# Designing a minibinder for an Arenivirga flava HPt domain-containing protein

Target sequence: MIAYLPMGTDGLVDTAVLDKLSREIDVSGAQTARFVQRFISLWPTRRDAIRSTVEVRDRQRAIEAALSLKTTAEMLGAMPLYELSQSIEQSVRAGDWDGALRRLGDVEELGPRTNAVLADWAGGRL

Starting binder: MKEEELKKFIKEAENSEEKRLFEKLLEYYENGGTDPPLEEFAKSAEKLSKKQQRKVLFAYLFVFFD

Predicted structure:
């Protein structure tokens, strides 16, 4: 678990992971860039899905929303976002809705900052 | 475009289990059906190599995330 949210953009994305992604999974650079662009554009949808499912205590859907973010963040090298997503998933599985809600605030703050790094990376490769 | 990429993954699959998972994704895409939950899909890929797992999970997210 992250002891505190990162200040600024340092450490939000391990760009070495992004630089190698297309080669490591045998896809084109264009597919990788499109994947990153879709993550950025769909962030409000993901954010809202996690919040709404946690707020109504829909365990199954909250797990899916958190897992989707966790898996995607890991693939992009966005490790702080990955760790927060994992914490939400674990809290929901344990029935700790207050814990999930507390971490959700951190996720909502971190997402736009993570997107800024991803956008900068993608802009250099379009 | 997604259909073409899934067909390429199917053609290039290293074994029958990887191929079956990509074929399942193509079927869902073509028929507009409900994809399996990510947790269930990820579990079905557990026995694949790490590289294979990342490829099928990328395809899942690429197809249904987009």
């Amino acid at each position: 678990m992250i002891a505190y949210l990162p200040m600024g953009t340092d450490g939000l994305v391990d760009t070495a992971v992004l630089d190698k992604l297309s080669r490591e999974i045998d896809v084109s650079g264009a597919q990788t860039a499109r994947f990153v662009q879709r993550f950025i554009s769909l962030w409000p949808t993901r954010r809202d899905a996690i919040r709404s499912t946690v707020e109504v205590r829909d365990r199954q859907r909250a797990i899916e929303a958190a897992l989707s973010l966790k898996t995607t963040a890991e693939m992009l090298g966005a490790m702080p976002l990955y760790e927060l997503s994992q914490s939400i998933e674990q809290s929901v599985r344990a029935g700790d809705w207050d814990g999930a809600l507390r971490r959700l605030g951190d996720v909502e703050e971190l997402g736009p900052r993570t997107n800024a790094v991803l956008a900068d990376w993608a802009g250099g490769r379009l | 475009m997604k259909e073409e990429e899934l067909k390429k993954f199917i053609k290039e699959a290293e074994n029958s289990e990887e191929k079956r998972l990509f074929e399942k994704l193509l079927e869902y895409y073509e028929n507009g059906g409900t994809d399996p939950p990510l947790e269930e899909f990820a579990k079905s890929a557990e026995k694949l190599s790490k590289k294979q797992q990342r490829k099928v999970l990328f395809a899942y997210l690429f197809v249904f995330f987009d």

All structures and binding outcomes here are computed by a model, and none has been measured experimentally.

## The Glu64 patch and the hydrophobic centre

Mutant 1 changes the starting binder by p.Glu39Asp + p.Phe58Leu. Glu39 pairs with target Arg93, touches Leu67 and hydrogen-bonds through its backbone to Glu64, while Phe58 rests on target Ile25, Val27, Phe35 and Met75. After these substitutions, the binder shows a large loss in predicted affinity. No reliable pose emerges, and either shortened side chain could be responsible. The starting design remains the current lead.

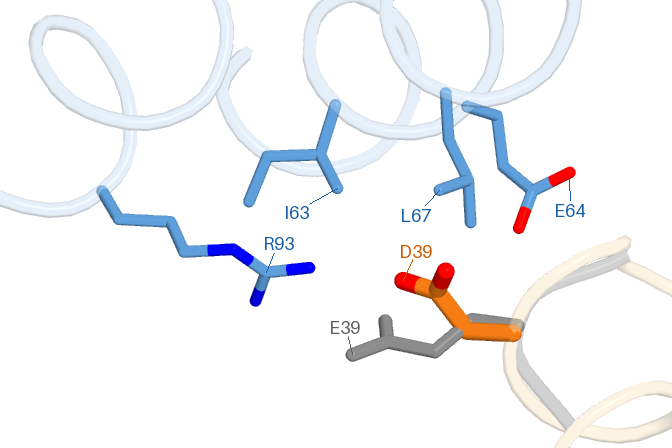
Binder p.Glu39Asp, overlaid on the earlier pose near target Glu64, Leu67 and Arg93, with the old side chain gray, the new one orange and target residues blue. Each close-up shows one of several predicted models, with close polar atoms joined by dashes; a bond that most other predictions lack is treated as absent in the text.

Next is p.Tyr29Phe + p.Leu38Val + p.Phe58Leu. Tyr29 has no stable target contact, Leu38 lies against target Leu67 and Ser68, and Phe58 occupies the hydrophobic centre. The combination is predicted to hurt binding badly. The model cannot place the binder with confidence, perhaps because valine and leucine cover less nonpolar surface than the residues they replace.

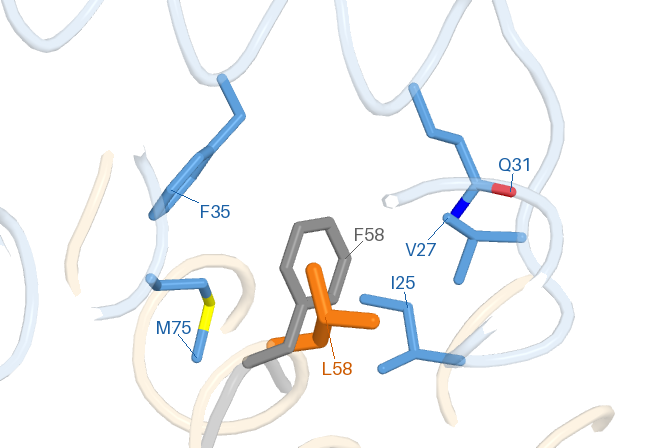
Binder p.Phe58Leu, overlaid on the earlier pose among target Ile25, Val27, Phe35 and Met75.

Mutant 3, p.Pro37Asp + p.Phe58Tyr, alters the same phenylalanine and a loop proline that touches target Glu64. If we introduce both, we see much looser predicted binding. The pose is uncertain. Aspartate might repel Glu64, and tyrosine would bring a polar hydroxyl into nonpolar surroundings.

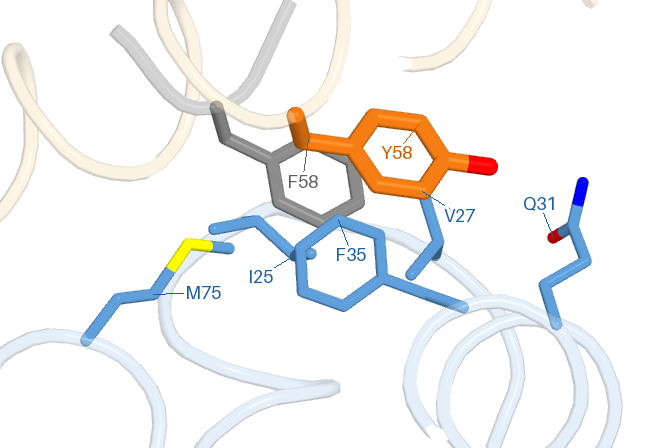
Binder p.Phe58Tyr beside target Ile25, Val27, Phe35 and Met75.

## The two ends of helix 4

In p.Phe9Ser + p.Phe65His + p.Asp66Ser, the original residues contact target Val27 (Phe9), Leu42 and Arg46 (Phe65), and Arg38 (Asp66, by a salt bridge). Assessed in the model, this binder performs like the current lead, which stays. Ser9 has no steady partner, but His65 hydrogen-bonds to target Ser68 and, through backbone, Arg46. Ser66 touches target Phe35 and makes a backbone hydrogen bond with Arg38. These gains may offset the losses, which include the backbone bonds to target Glu64.

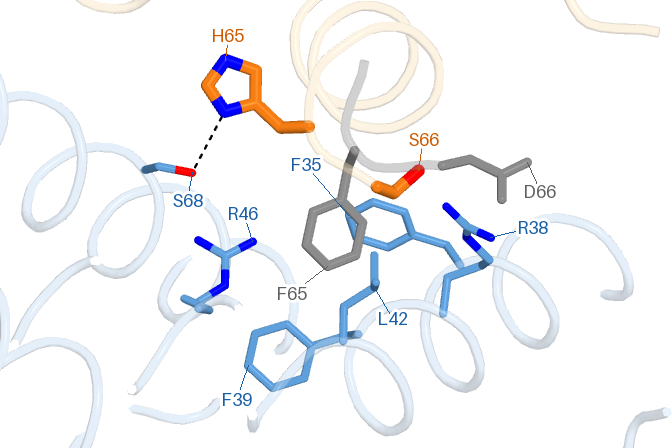
Binder p.Phe65His + p.Asp66Ser near target Phe35, Arg38, Arg46 and Ser68.

Mutant 5 is p.Phe9Leu + p.Arg54Glu. Phe9 touches target Val27, and Arg54 forms a salt bridge with target Glu24. For this variant, predicted binding deteriorates sharply. No dependable pose is found. The charge reversal is the likelier cause, since it would set one carboxylate against another.

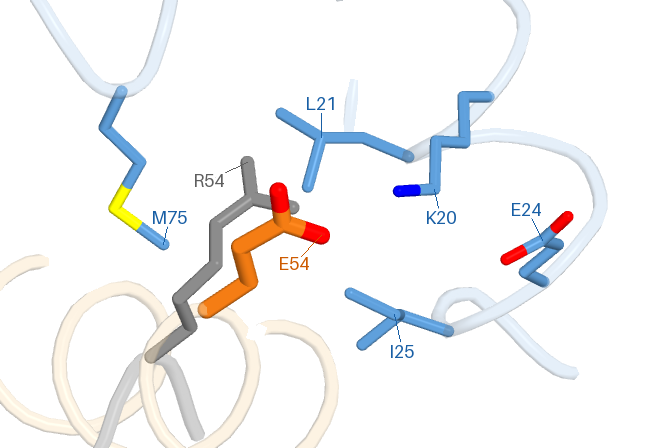
Binder p.Arg54Glu near target Lys20, Glu24 and Ile25.

Mutant 6, p.Pro37Lys + p.Arg54His, replaces the proline against target Glu64 and the arginine paired with target Glu24. Per the model, binding moves downward relative to the current lead. Lys37 gains a salt bridge with Glu64, and His54 hydrogen-bonds to Glu24 and touches target Met75. However, binder Leu38 and Glu39 lose their backbone bonds to Glu64, and binder Lys51 loses its pairing with target Asp26. Proline may help shape the loop leading into helix 3.

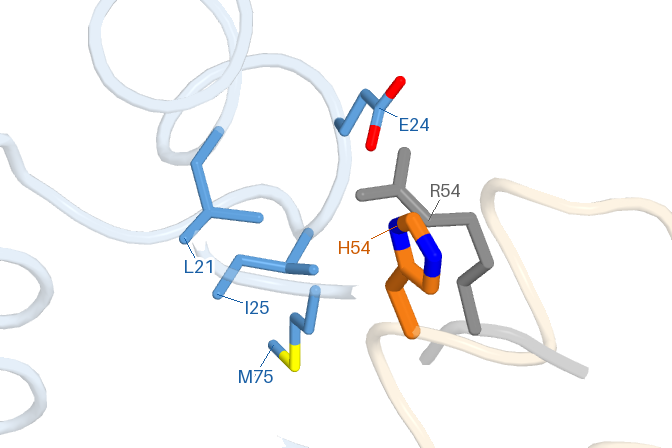
Binder p.Arg54His with target Leu21, Glu24, Ile25 and Met75.

## The start of helix 3 and other contact sites

In p.Glu5Arg + p.Pro37Ile + p.Glu39Asp, Glu5 starts out hydrogen-bonded to target Gln31, Pro37 against Glu64, and Glu39 paired with Arg93. After the substitutions, the binder shows a loss in predicted affinity. It adopts a different pose, where Arg5 and Asp39 have no lasting contacts and Ile37 only grazes target Arg46 and Ser68. The original residues may together help orient the binder.

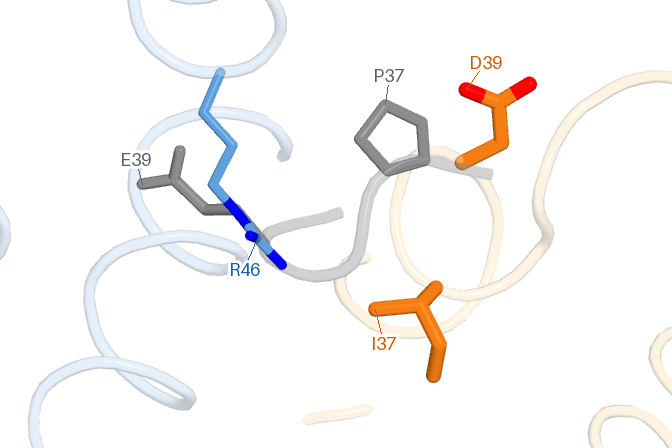
Binder p.Pro37Ile + p.Glu39Asp near target Arg46, with the old binder overlaid on the new pose.

Now consider p.Leu57Tyr + p.Phe58Met. Leu57 only brushes target Thr71 and Met75, while Phe58 sits on the hydrophobic centre. The pair is predicted to hurt binding severely. With no trustworthy pose, we can only suggest that tyrosine crowds the interface while methionine fits less well than a flat ring.

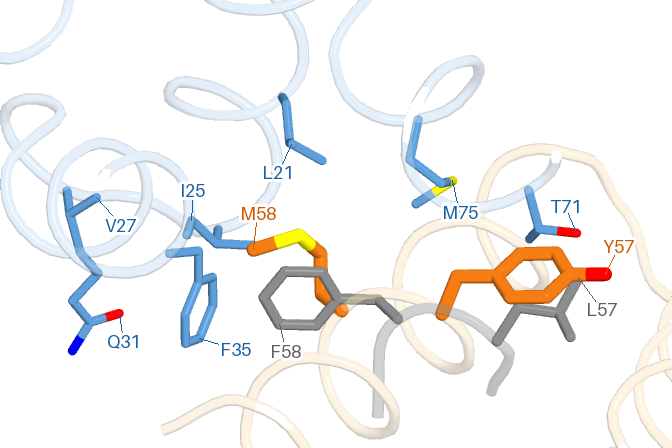
Binder p.Leu57Tyr + p.Phe58Met near target Ile25, Phe35, Thr71 and Met75.

Mutant 9 is p.Glu39Phe + p.Lys51Glu + p.Leu57Met. Glu39 pairs with target Arg93, Lys51 pairs with Asp26, and Leu57 lightly touches Thr71 and Met75. If we introduce these substitutions, the model gives far looser binding. The binder's placement is unresolved. Neither salt bridge could survive, and Glu51 might repel the target's acidic edge.

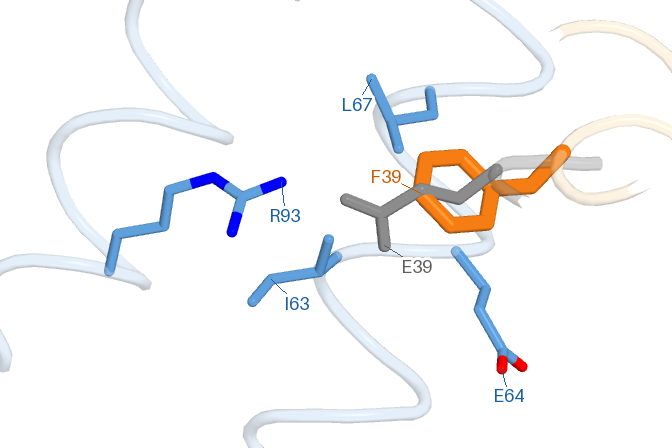
Binder p.Glu39Phe near target Ile63, Glu64, Leu67 and Arg93.

The combination p.Glu5Ala + p.Glu39Met + p.Asp66Glu changes acidic residues that meet target Gln31, Arg93 and Arg38, respectively. Assessed computationally, this binder greatly underperforms the current lead. It has no well-defined pose. Glutamate preserves the terminal charge, but alanine and methionine cannot reproduce the polar interactions they replace, which may explain the drop.

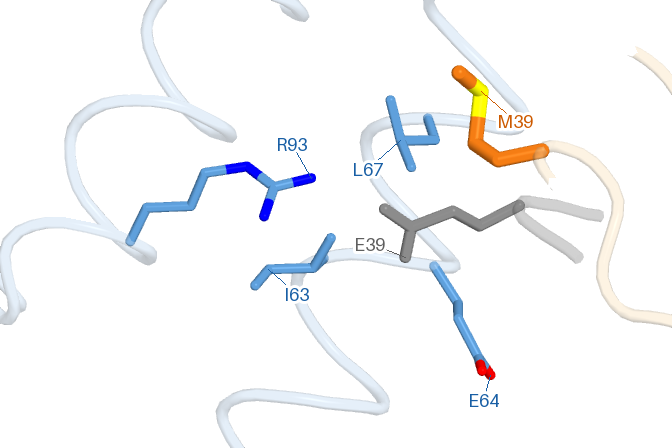
Binder p.Glu39Met beside target Ile63, Glu64, Leu67 and Arg93.

## The Asp26 edge and the binder's C terminus

Mutant 11 is p.Lys51Ile + p.Phe65Tyr. Lys51 pairs with target Asp26, and Phe65 lies on Leu42 and Arg46. For this variant, binding to the target probably deteriorates. Ile51 now touches target Glu24 and Tyr65 touches Ser68, while binder Phe9 leaves Val27 and binder Glu39 loses its backbone bond to Glu64. A nonpolar residue may suit the acidic edge poorly, though tyrosine could also contribute.

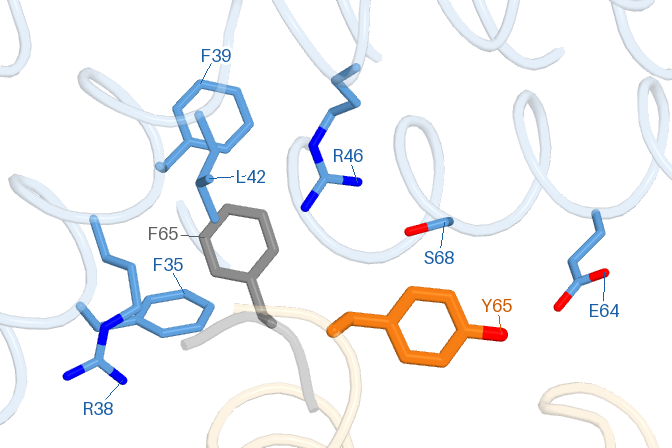
Binder p.Phe65Tyr among target Leu42, Arg46, Glu64 and Ser68.

Mutant 12, p.Phe62Met + p.Asp66Asn, replaces a ring resting on target Arg34 and the aspartate paired with Arg38. Per the model, binding moves upward, and this becomes the current lead. Met62 packs against target Phe35. Asn66 nestles against target Phe35, Arg38 and Phe39, hydrogen-bonding to the Phe35 backbone and making a backbone bond with Arg38. Unlike aspartate, asparagine can donate a side-chain hydrogen bond, and its neutral amide may sit more easily among aromatic rings. The pair shares the credit for a gain that comes despite binder Lys51 and Lys55 losing their salt bridges to Asp26.

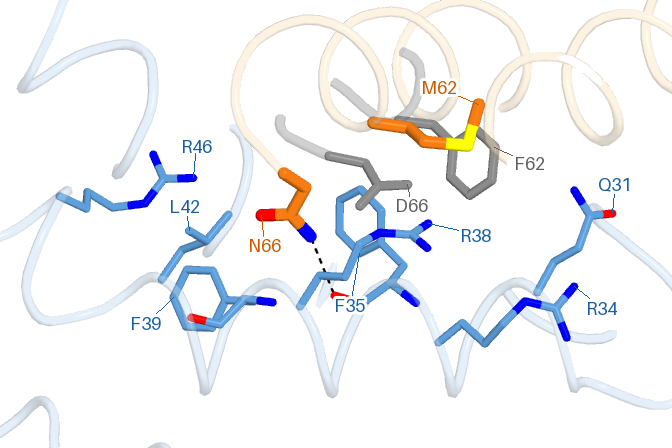
Binder p.Phe62Met + p.Asp66Asn with target Arg34, Phe35, Arg38 and Phe39.

## The hydrophobic centre and its rim

Mutant 13 adds p.Lys2Glu + p.Phe58Met to the new lead. Lys2 has no regular target contact, while Phe58 now touches target Leu21, Ile25, Thr32, Phe35 and Met75. After these substitutions, the binder shows a loss in predicted affinity. Met58 keeps Ile25, Phe35 and Met75 but misses Leu21 and Thr32. Since Glu2 also makes no steady contact, poorer filling of the centre is the likelier explanation.

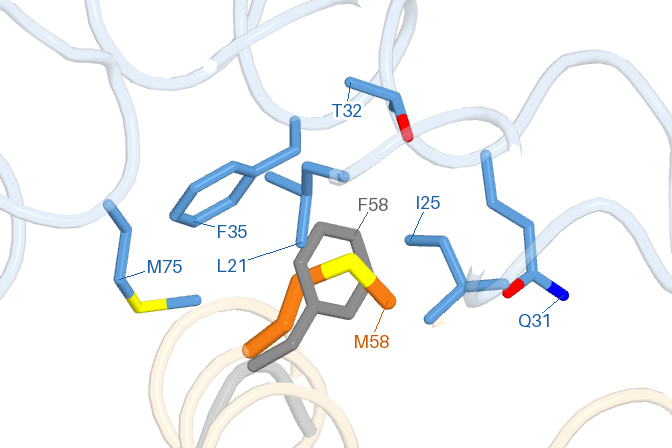
Binder p.Phe58Met among target Leu21, Ile25, Thr32, Phe35 and Met75.

Turn to p.Phe9Tyr + p.Leu38Ile + p.Leu57Gly. In the current lead, Phe9 touches target Ile25, Leu38 touches Leu67 and Thr71, and Leu57 touches Thr71 and Met75. The set is predicted to hurt binding. Tyr9 gains a hydrogen bond to target Gln31, but Ile38 retains only Thr71 and Gly57 hardly reaches Met75. Thinner packing probably matters, and glycine may also destabilize helix 4.

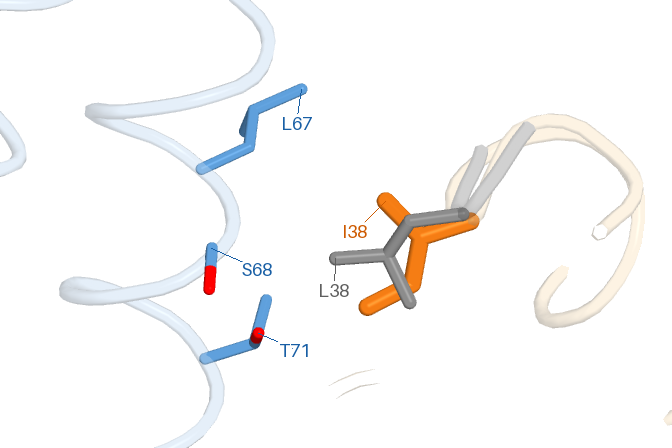
Binder p.Leu38Ile beside target Leu67, Ser68 and Thr71.

Mutant 15, p.Phe9Leu + p.Arg54Gln, removes the ring on target Ile25 and the charge facing target Glu24. If we introduce both, we see steady predicted binding, and the current lead stays. Leu9 has no stable contact and Gln54 only skims target Ile25 and Met75, while binder Phe58 picks up Val27 and Met62 picks up Arg34. The Glu24 salt bridge thus seems dispensable here. Mutant 5 also carried Leu9, which points to Glu54 as its problem, although the backgrounds differ.

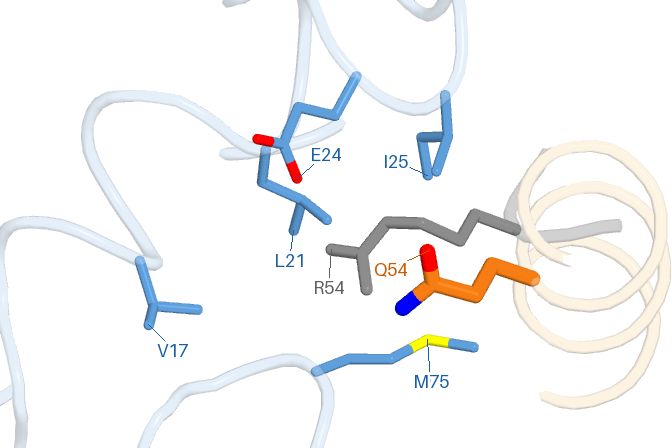
Binder p.Arg54Gln near target Leu21, Glu24, Ile25 and Met75.

## The C terminus and the flanks of the interface

In p.Phe22Leu + p.Phe65Ile, Phe22 has no consistent target contact, while Phe65 now touches target Ser68 and makes a backbone hydrogen bond with Arg46. Assessed in the model, the binder outperforms the current lead and replaces it. Ile65 keeps the same partners, Leu22 still has none, and binder Leu61 loses target Thr72. The contacts do not explain the gain.

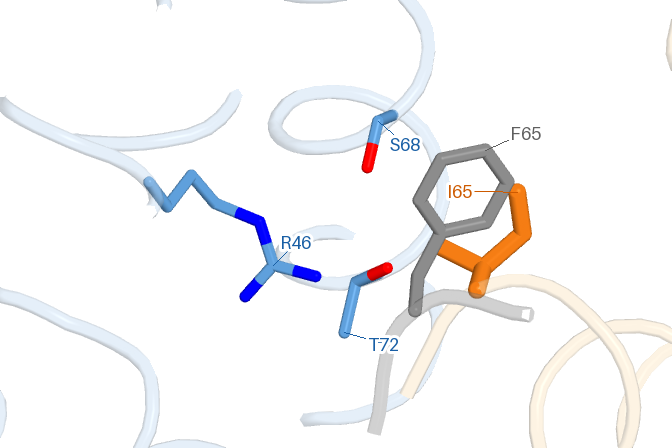
Binder p.Phe65Ile with target Arg46, Ser68 and Thr72.

Mutant 17 is p.Glu30Gln + p.Asn66Asp. Glu30 makes no steady contact, whereas Asn66 sits against target Phe35, Arg38 and Phe39. For this variant, predicted binding deteriorates greatly. Gln30 remains without a partner, and Asp66 only grazes target Arg38 and Leu42, failing to recover the starting design's salt bridge. Losing the amide's hydrogen bond to the Phe35 backbone is a plausible cause, suggesting that asparagine matters in this background.

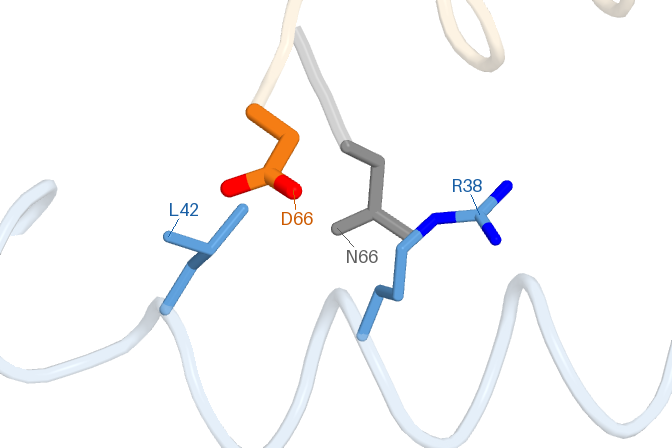
Binder p.Asn66Asp near target Arg38 and Leu42, with the old binder overlaid on the new pose.

Mutant 18, p.Phe58Leu + p.Asn66Phe, changes the ring on target Leu21, Ile25, Phe35 and Met75, along with the amide bonded to the Phe35 backbone. Per the model, binding moves steeply downward. No credible pose results. Leucine may underfill the centre, while phenylalanine is bulkier than asparagine and lacks its hydrogen-bonding group.

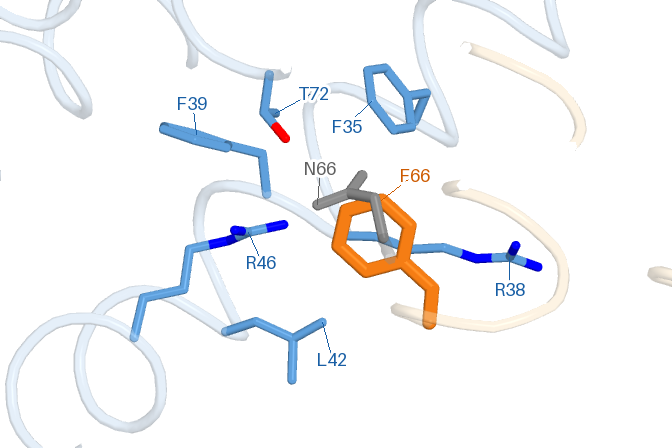
Binder p.Asn66Phe among target Phe35, Arg38, Phe39 and Leu42.

Mutant 19 is p.Ala42His + p.Lys55Arg + p.Phe64Val. Ala42 and Phe64 have no steady target contacts, and Lys55 lies on target Ile25. After these substitutions, the binder shows a gain in predicted affinity and becomes the current lead. His42 reaches target Leu67 and Thr71, hydrogen-bonding to the latter. Arg55 keeps the Ile25 packing and adds a hydrogen bond to its backbone, while Val64 has no stable partner. Binder Leu38 and Glu39 also regain their backbone bonds to target Glu64. Better anchoring on both flanks probably helps, but no substitution is tested alone.

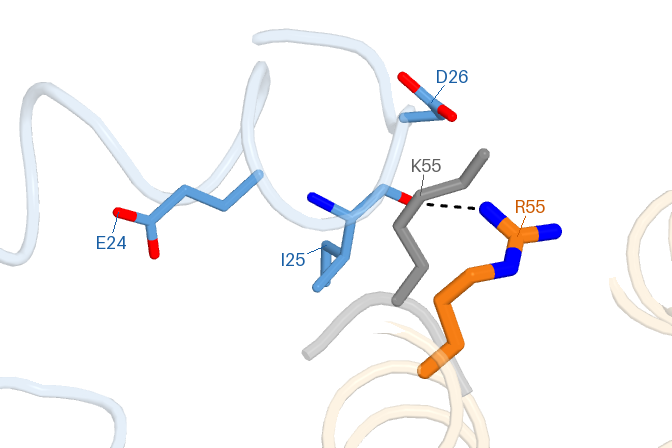
Binder p.Lys55Arg beside target Glu24, Ile25 and Asp26.

## The complete interface

Mutant 19 is the best design overall, carrying p.Phe22Leu + p.Ala42His + p.Lys55Arg + p.Phe62Met + p.Phe64Val + p.Phe65Ile + p.Asp66Asn. It is predicted to bind far better than the starting design, with a confidently modelled interface.

Final binder: MKEEELKKFIKEAENSEEKRLLEKLLEYYENGGTDPPLEEFHKSAEKLSKKQQRRVLFAYLMVVIN

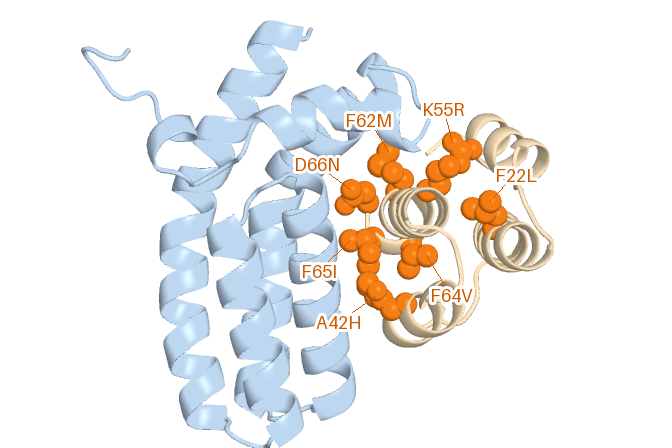
The final complex, with the target pale blue, the binder pale orange and side chains that differ from the start as orange spheres.

## What this target wants from a binder

The predictions favor a nonpolar helix face over target Ile25, Phe35, Thr71 and Met75, supplied by binder Leu57, Phe58, Leu61 and Met62. Phe58 looks especially important: every mutant with leucine, methionine or tyrosine there fares worse, though each carries other substitutions too.

At binder position 66, they favor a small neutral polar residue, preferably asparagine, beside target Arg38. Its bond to the Phe35 backbone is not evident in the final model, so that explanation remains tentative. Position 65 does not need an aromatic ring.

Around helix 3, they favor binder Pro37, Leu38 and Glu39, with backbone bonds to target Glu64 and a glutamate long enough to reach Arg93. Histidine at binder position 42 adds packing and a hydrogen bond at target Thr71.

Along target Glu24, Ile25 and Asp26, they favor basic side chains at binder positions 51, 54 and 55, although individual salt bridges can be spared. The predictions argue against acids facing that edge, glycine at position 57, and aspartate or phenylalanine in place of Asn66.